# Varying a minibinder against a DUF3833 family protein

Target, a DUF3833 family protein from Burkholderiales: MIDTVGAEPDDLSTIQPGPAAGDAPAQSEAAPRPRELLLEEYFRGSLYADGMLFDRRGRVRRRFHVDMQGSWEGEWGTLQESFLFDDGERQQRTWRLHRLPPQRGLRRYEASADDVVGPATGHAAGAELRWSYVLELALGARRVRVRMDDRMYLLDGDRLLNRTEMRKFGVRVASLLIVFGRY

Starting minibinder, 68 residues: MKLGFKKRLTYFKNADGENMIVAVLSAYDLDNPDSKEPLSSIAAVVPESQKEEVIETLKALLEFILKD

Co-folded model of the target and the binder:
């Protein structure tokens, strides 16, 4: 008996793998070629973001602004983030980013940061990217690890929309909506 | 705003015979005592042996989420 085992569903089944990066227009001339989200191109230079944290009932509880500085050399990148929350709290995070060889037409990334446990991993196709990582929150005297599942969407006008689900004990405890722009 | 917390624990055994709980922690606005509705609630299913850690973790998460 010769079995060819079918390919396992990948974790990015909701991100459409695009045809070879913009080679196949979807429609007539009125529908421009879809842009690709390339972290090494988007997260370069000075950026900003504004975000909101929502509770489980969908109410906005916290707001924040992020100033960012990104740089890339070859397959390696750095993204410095400076957060300011609406209650005056400030936080910093520096991502070290690594663009990995693509696999099955999906662009791949890894990253690390001081408040991230283990590697962050990202997979992208077309204008979309999914990140997954464990964030360690400093909550007073406690440190609480939460799963962060990001979905990023590159929009017209050089803006990037990110929706995050924050999960603990297998349930969503909060969510984020973040809009990025570039200077 | 001052937060109050109420916990509800439901005990059960899972299929492997382990003692488990369903822990629900709800946060309330103590500055608005006429409201019966919680500001937010989080539920978790964990082994009973983790009860104290889970309650404190859920409380910390609700305090983080609801920080004003």
């Amino acid at each position: 008996m010769i079995d060819t085992v079918g390919a396992e569903p990948d974790d990015l089944s909701t991100i459409q793998p695009g045809p070879a990066a913009g080679d196949a227009p979807a429609q007539s001339e009125a529908a421009p070629r879809p842009r690709e989200l390339l972290l090494e191109e988007y997260f370069r230079g000075s950026l900003y973001a504004d975000g909101m944290l929502f509770d489980r009932r969908g109410r906005v509880r916290r707001r924040f602004h992020v100033d960012m500085q990104g740089s890339w050399e070859g397959e390696w990148g750095t993204l410095q983030e400076s957060f300011l929350f609406d209650d005056g709290e400030r936080q910093q995070r520096t991502w070290r980013l690594h663009r990995l060889p693509p696999q099955r037409g999906l662009r791949r990334y890894e990253a690390s940061a001081d408040d991230v446990v283990g590697p962050a991993t990202g997979h992208a196709a077309g204008a979309e990217l999914r990140w997954s990582y464990v964030l360690e929150l400093a909550l007073g005297a406690r440190r609480v690890r939460v799963r962060m599942d990001d979905r990023m969407y590159l929009l017209d006008g050089d803006r990037l929309l990110n929706r995050t689900e924050m999960r603990k004990f297998g349930v969503r405890v909060a969510s984020l909506l973040i809009v990025f722009g570039r200077y | 705003m001052k937060l109050g917390f109420k916990k509800r624990l439901t005990y059960f055994k899972n299929a492997d015979g382990e003692n488990m709980i369903v822990a629900v922690l709800s946060a309330y606005d103590l500055d608005n005592p006429d409201s019966k509705e919680p500001l937010s609630s989080i539920a978790a299913v964990v082994p009973e042996s983790q009860k104290e850690e889970v309650i404190e973790t859920l409380k910390a998460l609700l305090e983080f989420i609801l920080k004003d």

The binder's third strand lay along the target loop containing D55, R56 and R57. Its helix covered a largely nonpolar patch that included target L53, L137, L139, V144, F169 and V173, with charged residues around the rim. All structures and binding outcomes here were computed, and none was measured.

Each variant was compared with its parent, the best design up to that point. Mutations always refer to the binder.

## E56Q

E56, in the binder's helix, only grazed target R142. With E56Q, the binder was predicted to hold the target less firmly.

The variant could not be placed reliably on the target. Losing the negative charge near R142 may have mattered, but without a dependable structure this was conjecture. E56 was kept.

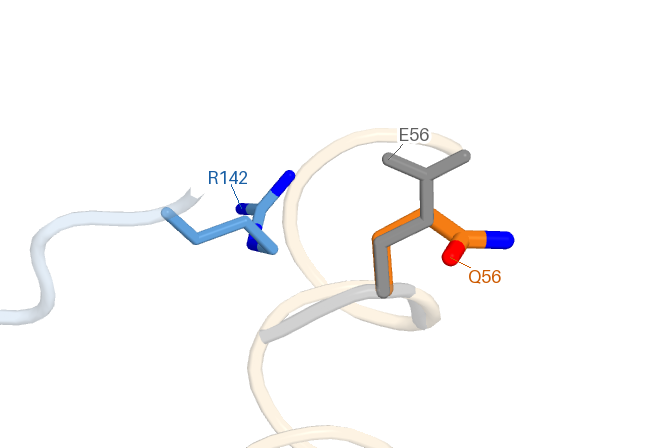
E56Q beside target R142, with the old side chain gray, the new one orange and target residues blue. These views use one predicted model apiece and draw its polar contacts as dashes; a bond that most other predictions lack is treated as absent in the text.

## I65V

Near the end of the helix, I65 rested against target L53, D55, V173 and A174. When it was shortened to valine, predicted recognition of the target continued essentially unaltered.

V65 reached D55 and A174 but neither L53 nor V173, while binder L61 picked up target V146. A smaller side chain with the same branching seemed adequate, but the parent stayed.

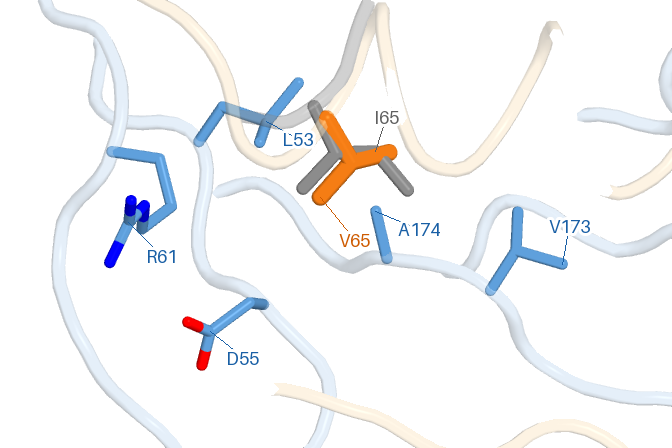
I65V with target L53, D55, R61, V173 and A174.

## S40D

S40, on the third strand, made only glancing contact with target D55 and R56. On its mutation to aspartate, predicted affinity increased.

D40 lay against R56, formed a salt bridge with it and hydrogen-bonded to its backbone, which probably outweighed repulsion from nearby D55. Elsewhere, binder E53 paired with target R142, and I65 lost touch with target L53. This variant became the parent.

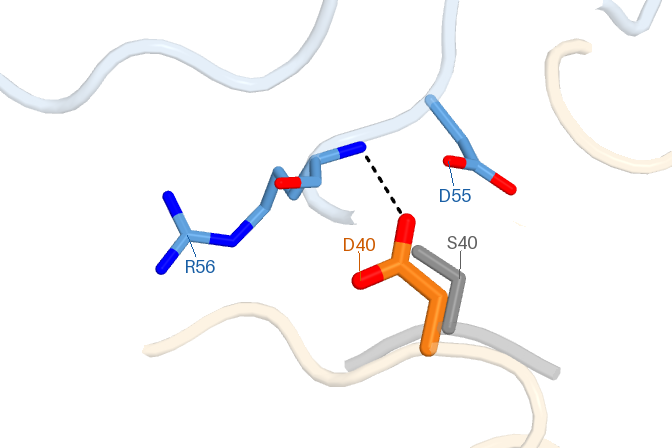
S40D with target D55 and R56.

## A60L

The helix residue A60 touched target L139. Carrying A60L, the binder formed a stronger modelled interaction than its parent did.

L60 kept L139 and extended to R142, suggesting that it filled space alanine had left open. Binder D40 and F64 also gained contact with target D55 and R62, respectively, although the E53 salt bridge disappeared. S40D/A60L became the parent.

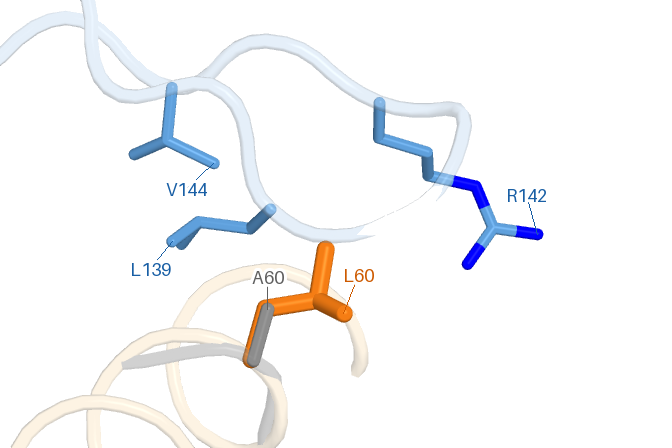
A60L with target L139, R142 and V144.

## V54F

V54 was one of several binder residues around target F169. In the predictions, V54F seemed binding-neutral.

The new ring also met F169 and found no further partner, which may explain why it brought no benefit. Small shifts elsewhere included D40 trading its backbone hydrogen bond to target R56 for a salt bridge. V54 was kept.

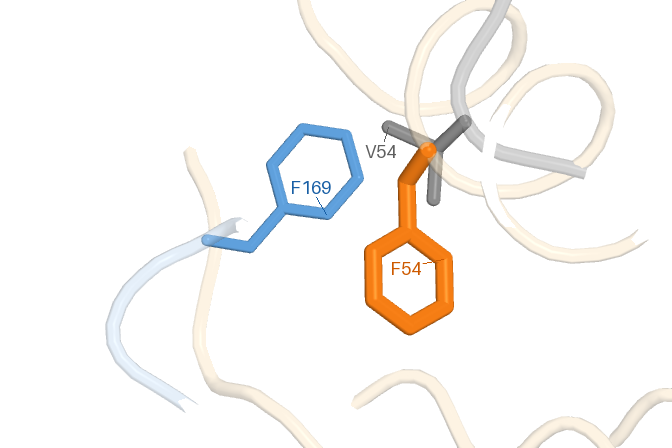
V54F with target F169.

## L61H

L61 sat mid-helix, against target V144 and K168. With L61H, the binder was predicted to hold the target far less firmly.

No trustworthy binding mode emerged. Histidine's flat, polar ring was plausibly a poor substitute for leucine on this nonpolar surface. The mutation was dropped.

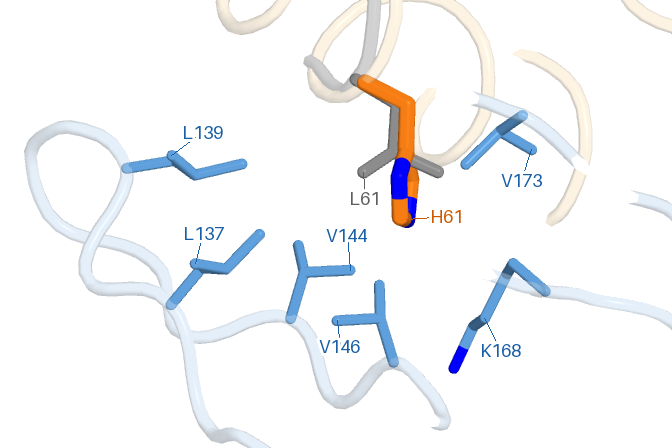
L61H, laid onto the parent's pose, with target L137, L139, V144, V146, K168 and V173.

## D40Q

D40 nestled against target D55 and R56, close to the former's like charge and hydrogen-bonded to the latter's backbone. When it became glutamine, predicted recognition deteriorated.

Q40 still touched R56, but hydrogen-bonded to the backbone of target V173 instead. Binder T57 and L61 lost target F169 and V144, respectively. The short, acidic aspartate apparently suited this arginine-rich loop better, and it stayed.

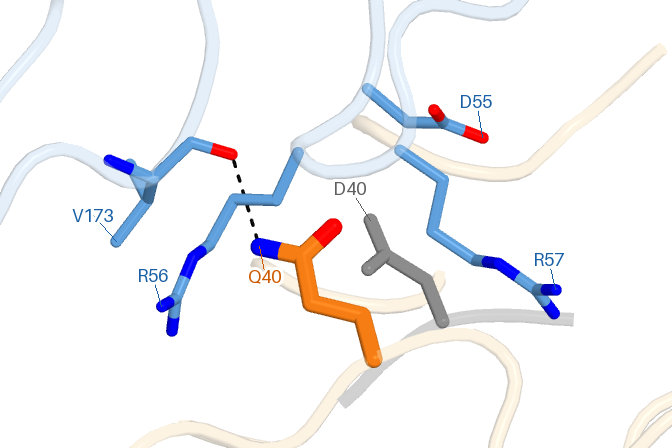
D40Q with target D55, R56, R57 and V173.

## L60Q

L60 spanned target L139 and R142. With glutamine in its place, predicted affinity decreased sharply.

Q60 retained R142 but lost L139, which both alanine and leucine had touched. The position therefore seemed to depend on nonpolar contact, which length alone could not supply. L60 was kept.

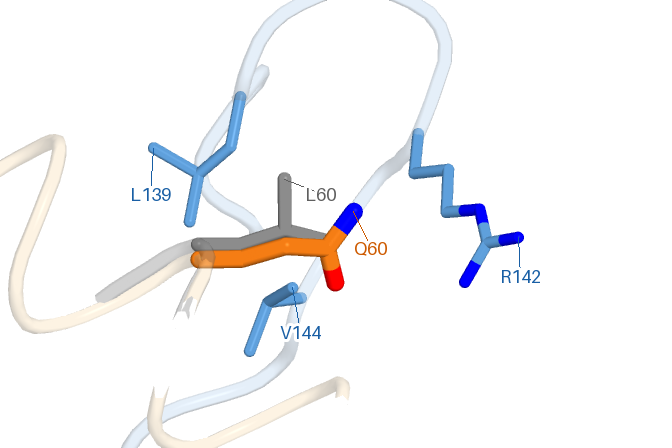
L60Q with target L139, R142 and V144.

## F64Q

One helical turn further along, F64 contacted target R62, L137 and L139. Carrying F64Q, the binder formed a much weaker modelled interaction than its parent did.

Q64 reached only L139, and binder D40 slipped away from target D55. A polar amide probably could not replace the broad aromatic face covering the two leucines. The parent stayed.

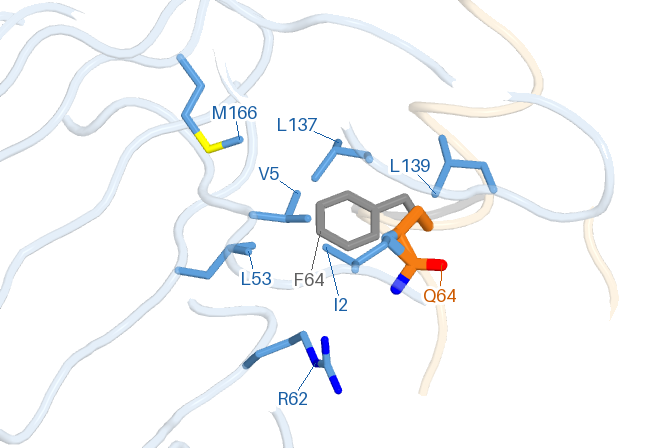
F64Q with target I2, V5, L53, R62, L137, L139 and M166.

## D40W

In the parent, D40 still adjoined target D55 and R56 and hydrogen-bonded to the R56 backbone. In the predictions, D40W seemed to hurt binding badly.

The complex could not be modelled with any certainty. Tryptophan lacks the charge and may have crowded the loop, a reading consistent with glutamine's milder setback. D40 remained.

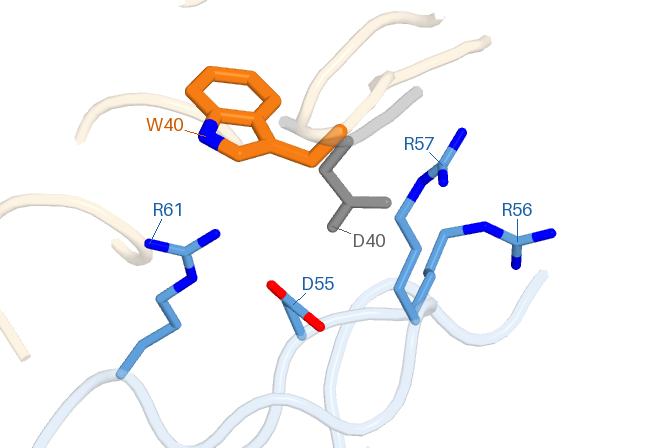
D40W, laid onto the parent's pose, with target D55, R56, R57 and R61.

## V24E

V24, on the binder's second strand, had no lasting contact with the target. With V24E, the binder was predicted to hold the target more firmly.

E24 had no lasting contact either, so the contacts did not explain the gain. An indirect effect on the binder's fold or overall charge was possible. S40D/A60L/V24E became the parent.

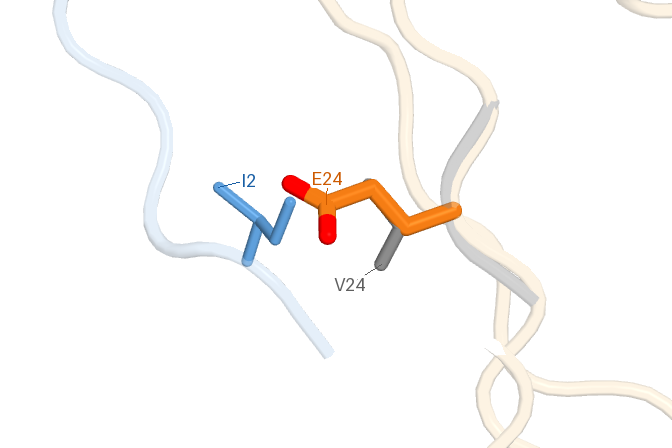
V24E with target I2.

## I65L

In this parent, I65 touched target D55, V173 and A174. When it was swapped for leucine, predicted recognition deteriorated severely.

L65 kept A174 and reached target L53, but gave up D55 and V173, while binder F64 lost target L137. Isoleucine and valine both branch at the first side-chain carbon, whereas leucine branches further out, so shape was the likely problem. I65 was kept.

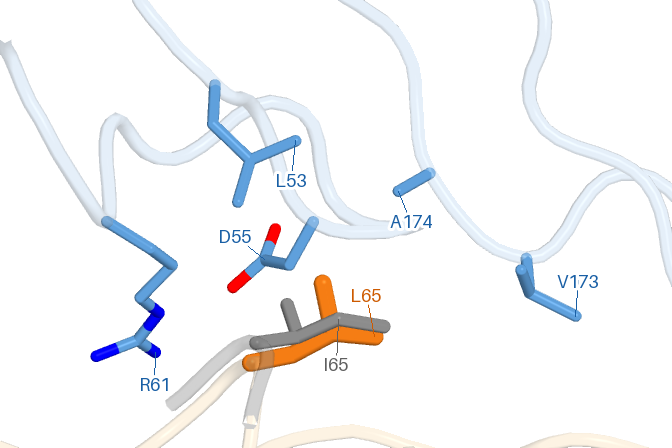
I65L with target L53, D55, R61, V173 and A174.

## K67W

K67, in the binder's tail, formed salt bridges with target D87 and E89 despite lying near the positive R62. On its mutation to tryptophan, predicted affinity decreased steeply.

W67 lay against target L53, D55 and R61, with backbone hydrogen bonds to R59 and R61, while binder I42 lost target R56. These new contacts apparently could not make up for the salt bridges. The mutation was discarded.

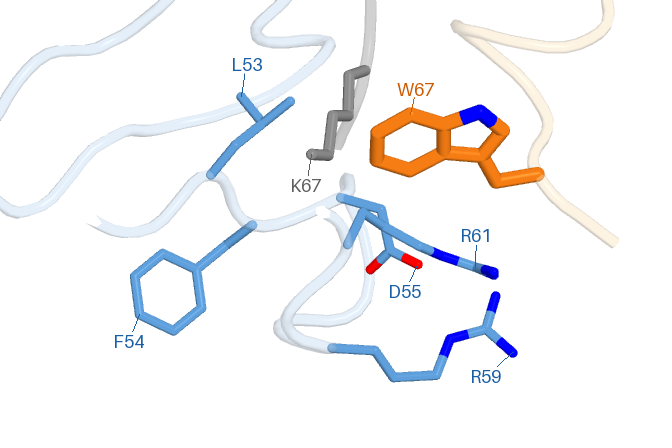
K67W, with the parent laid onto the new pose, beside target L53, F54, D55, R59 and R61.

## A44T

A44, on the third strand, touched target F169. Carrying A44T, the binder formed a modelled interaction that roughly matched its parent's.

T44 kept that contact, reached target V171 and hydrogen-bonded to the F169 backbone. The cost of stripping water from its hydroxyl may have offset these additions. A44 stayed.

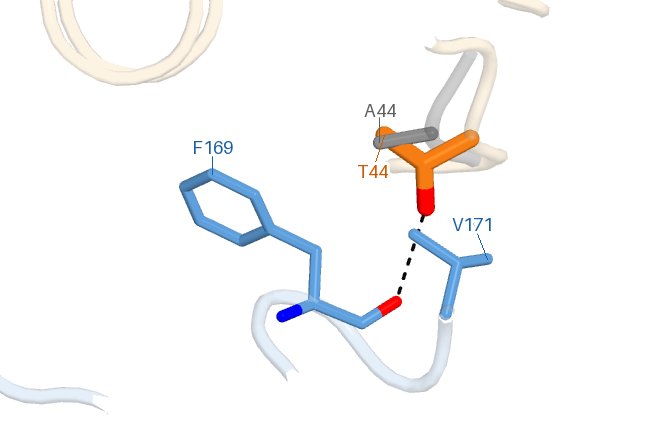
A44T with target F169 and V171.

## I65F

I65 still sat against target D55, V173 and A174. In the predictions, I65F seemed to hurt binding greatly.

F65 retained V173 and A174 and reached L53 and M166, but left D55. Like leucine, it lacks the early branch and carries its bulk further out, which probably fitted poorly despite the added contacts. I65 was kept.

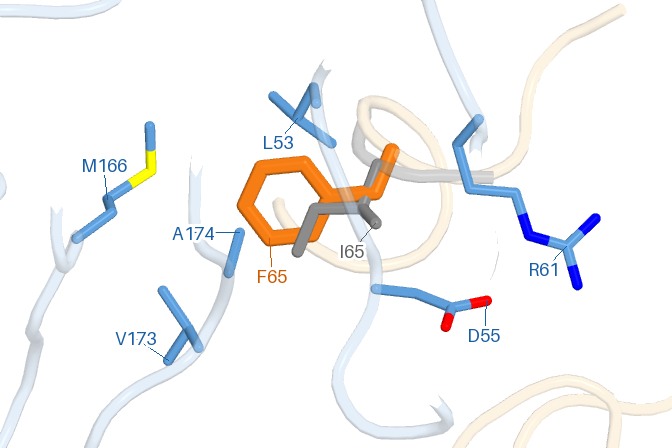
I65F with target L53, D55, R61, M166, V173 and A174.

## The final design

The best design overall carried V24E/S40D/A60L. It was predicted to bind far better than the starting design, with a confidently modelled interface.

Final sequence: MKLGFKKRLTYFKNADGENMIVAELSAYDLDNPDSKEPLDSIAAVVPESQKEEVIETLKLLLEFILKD

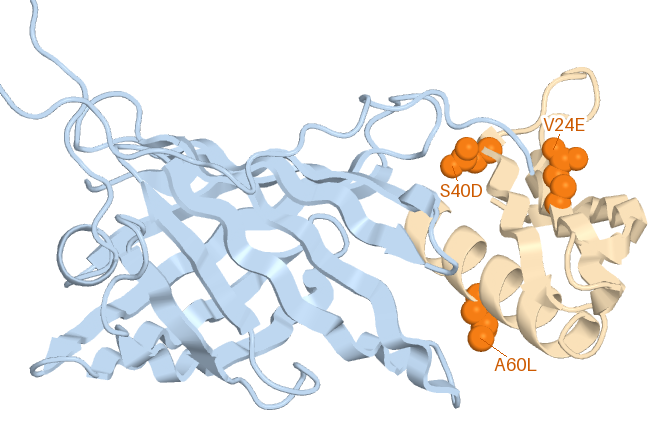
The final complex, with the target pale blue, the binder pale orange and the side chains at V24E, S40D and A60L as orange spheres.

## What this target wants from a binder

The predictions favored a nonpolar helix face: leucine at binder position 60 against target L139 and R142, leucine at 61 against V144 and K168, and phenylalanine at 64 over L137 and L139. Position 65 called for a compact side chain with an early branch, either isoleucine or, as tested in the starting design, valine. Around target F169, enlarging binder A44 or V54 was tolerated but added nothing.

At the rim, they favored aspartate at binder position 40 beside target R56, and lysine at 67 opposite D87 and E89. Glutamate was also preferred at 56 and 24, for less certain reasons. They argued against polar residues at 60, 61 and 64, leucine or phenylalanine at 65, glutamine at 40 or 56, and tryptophan at 40 or 67.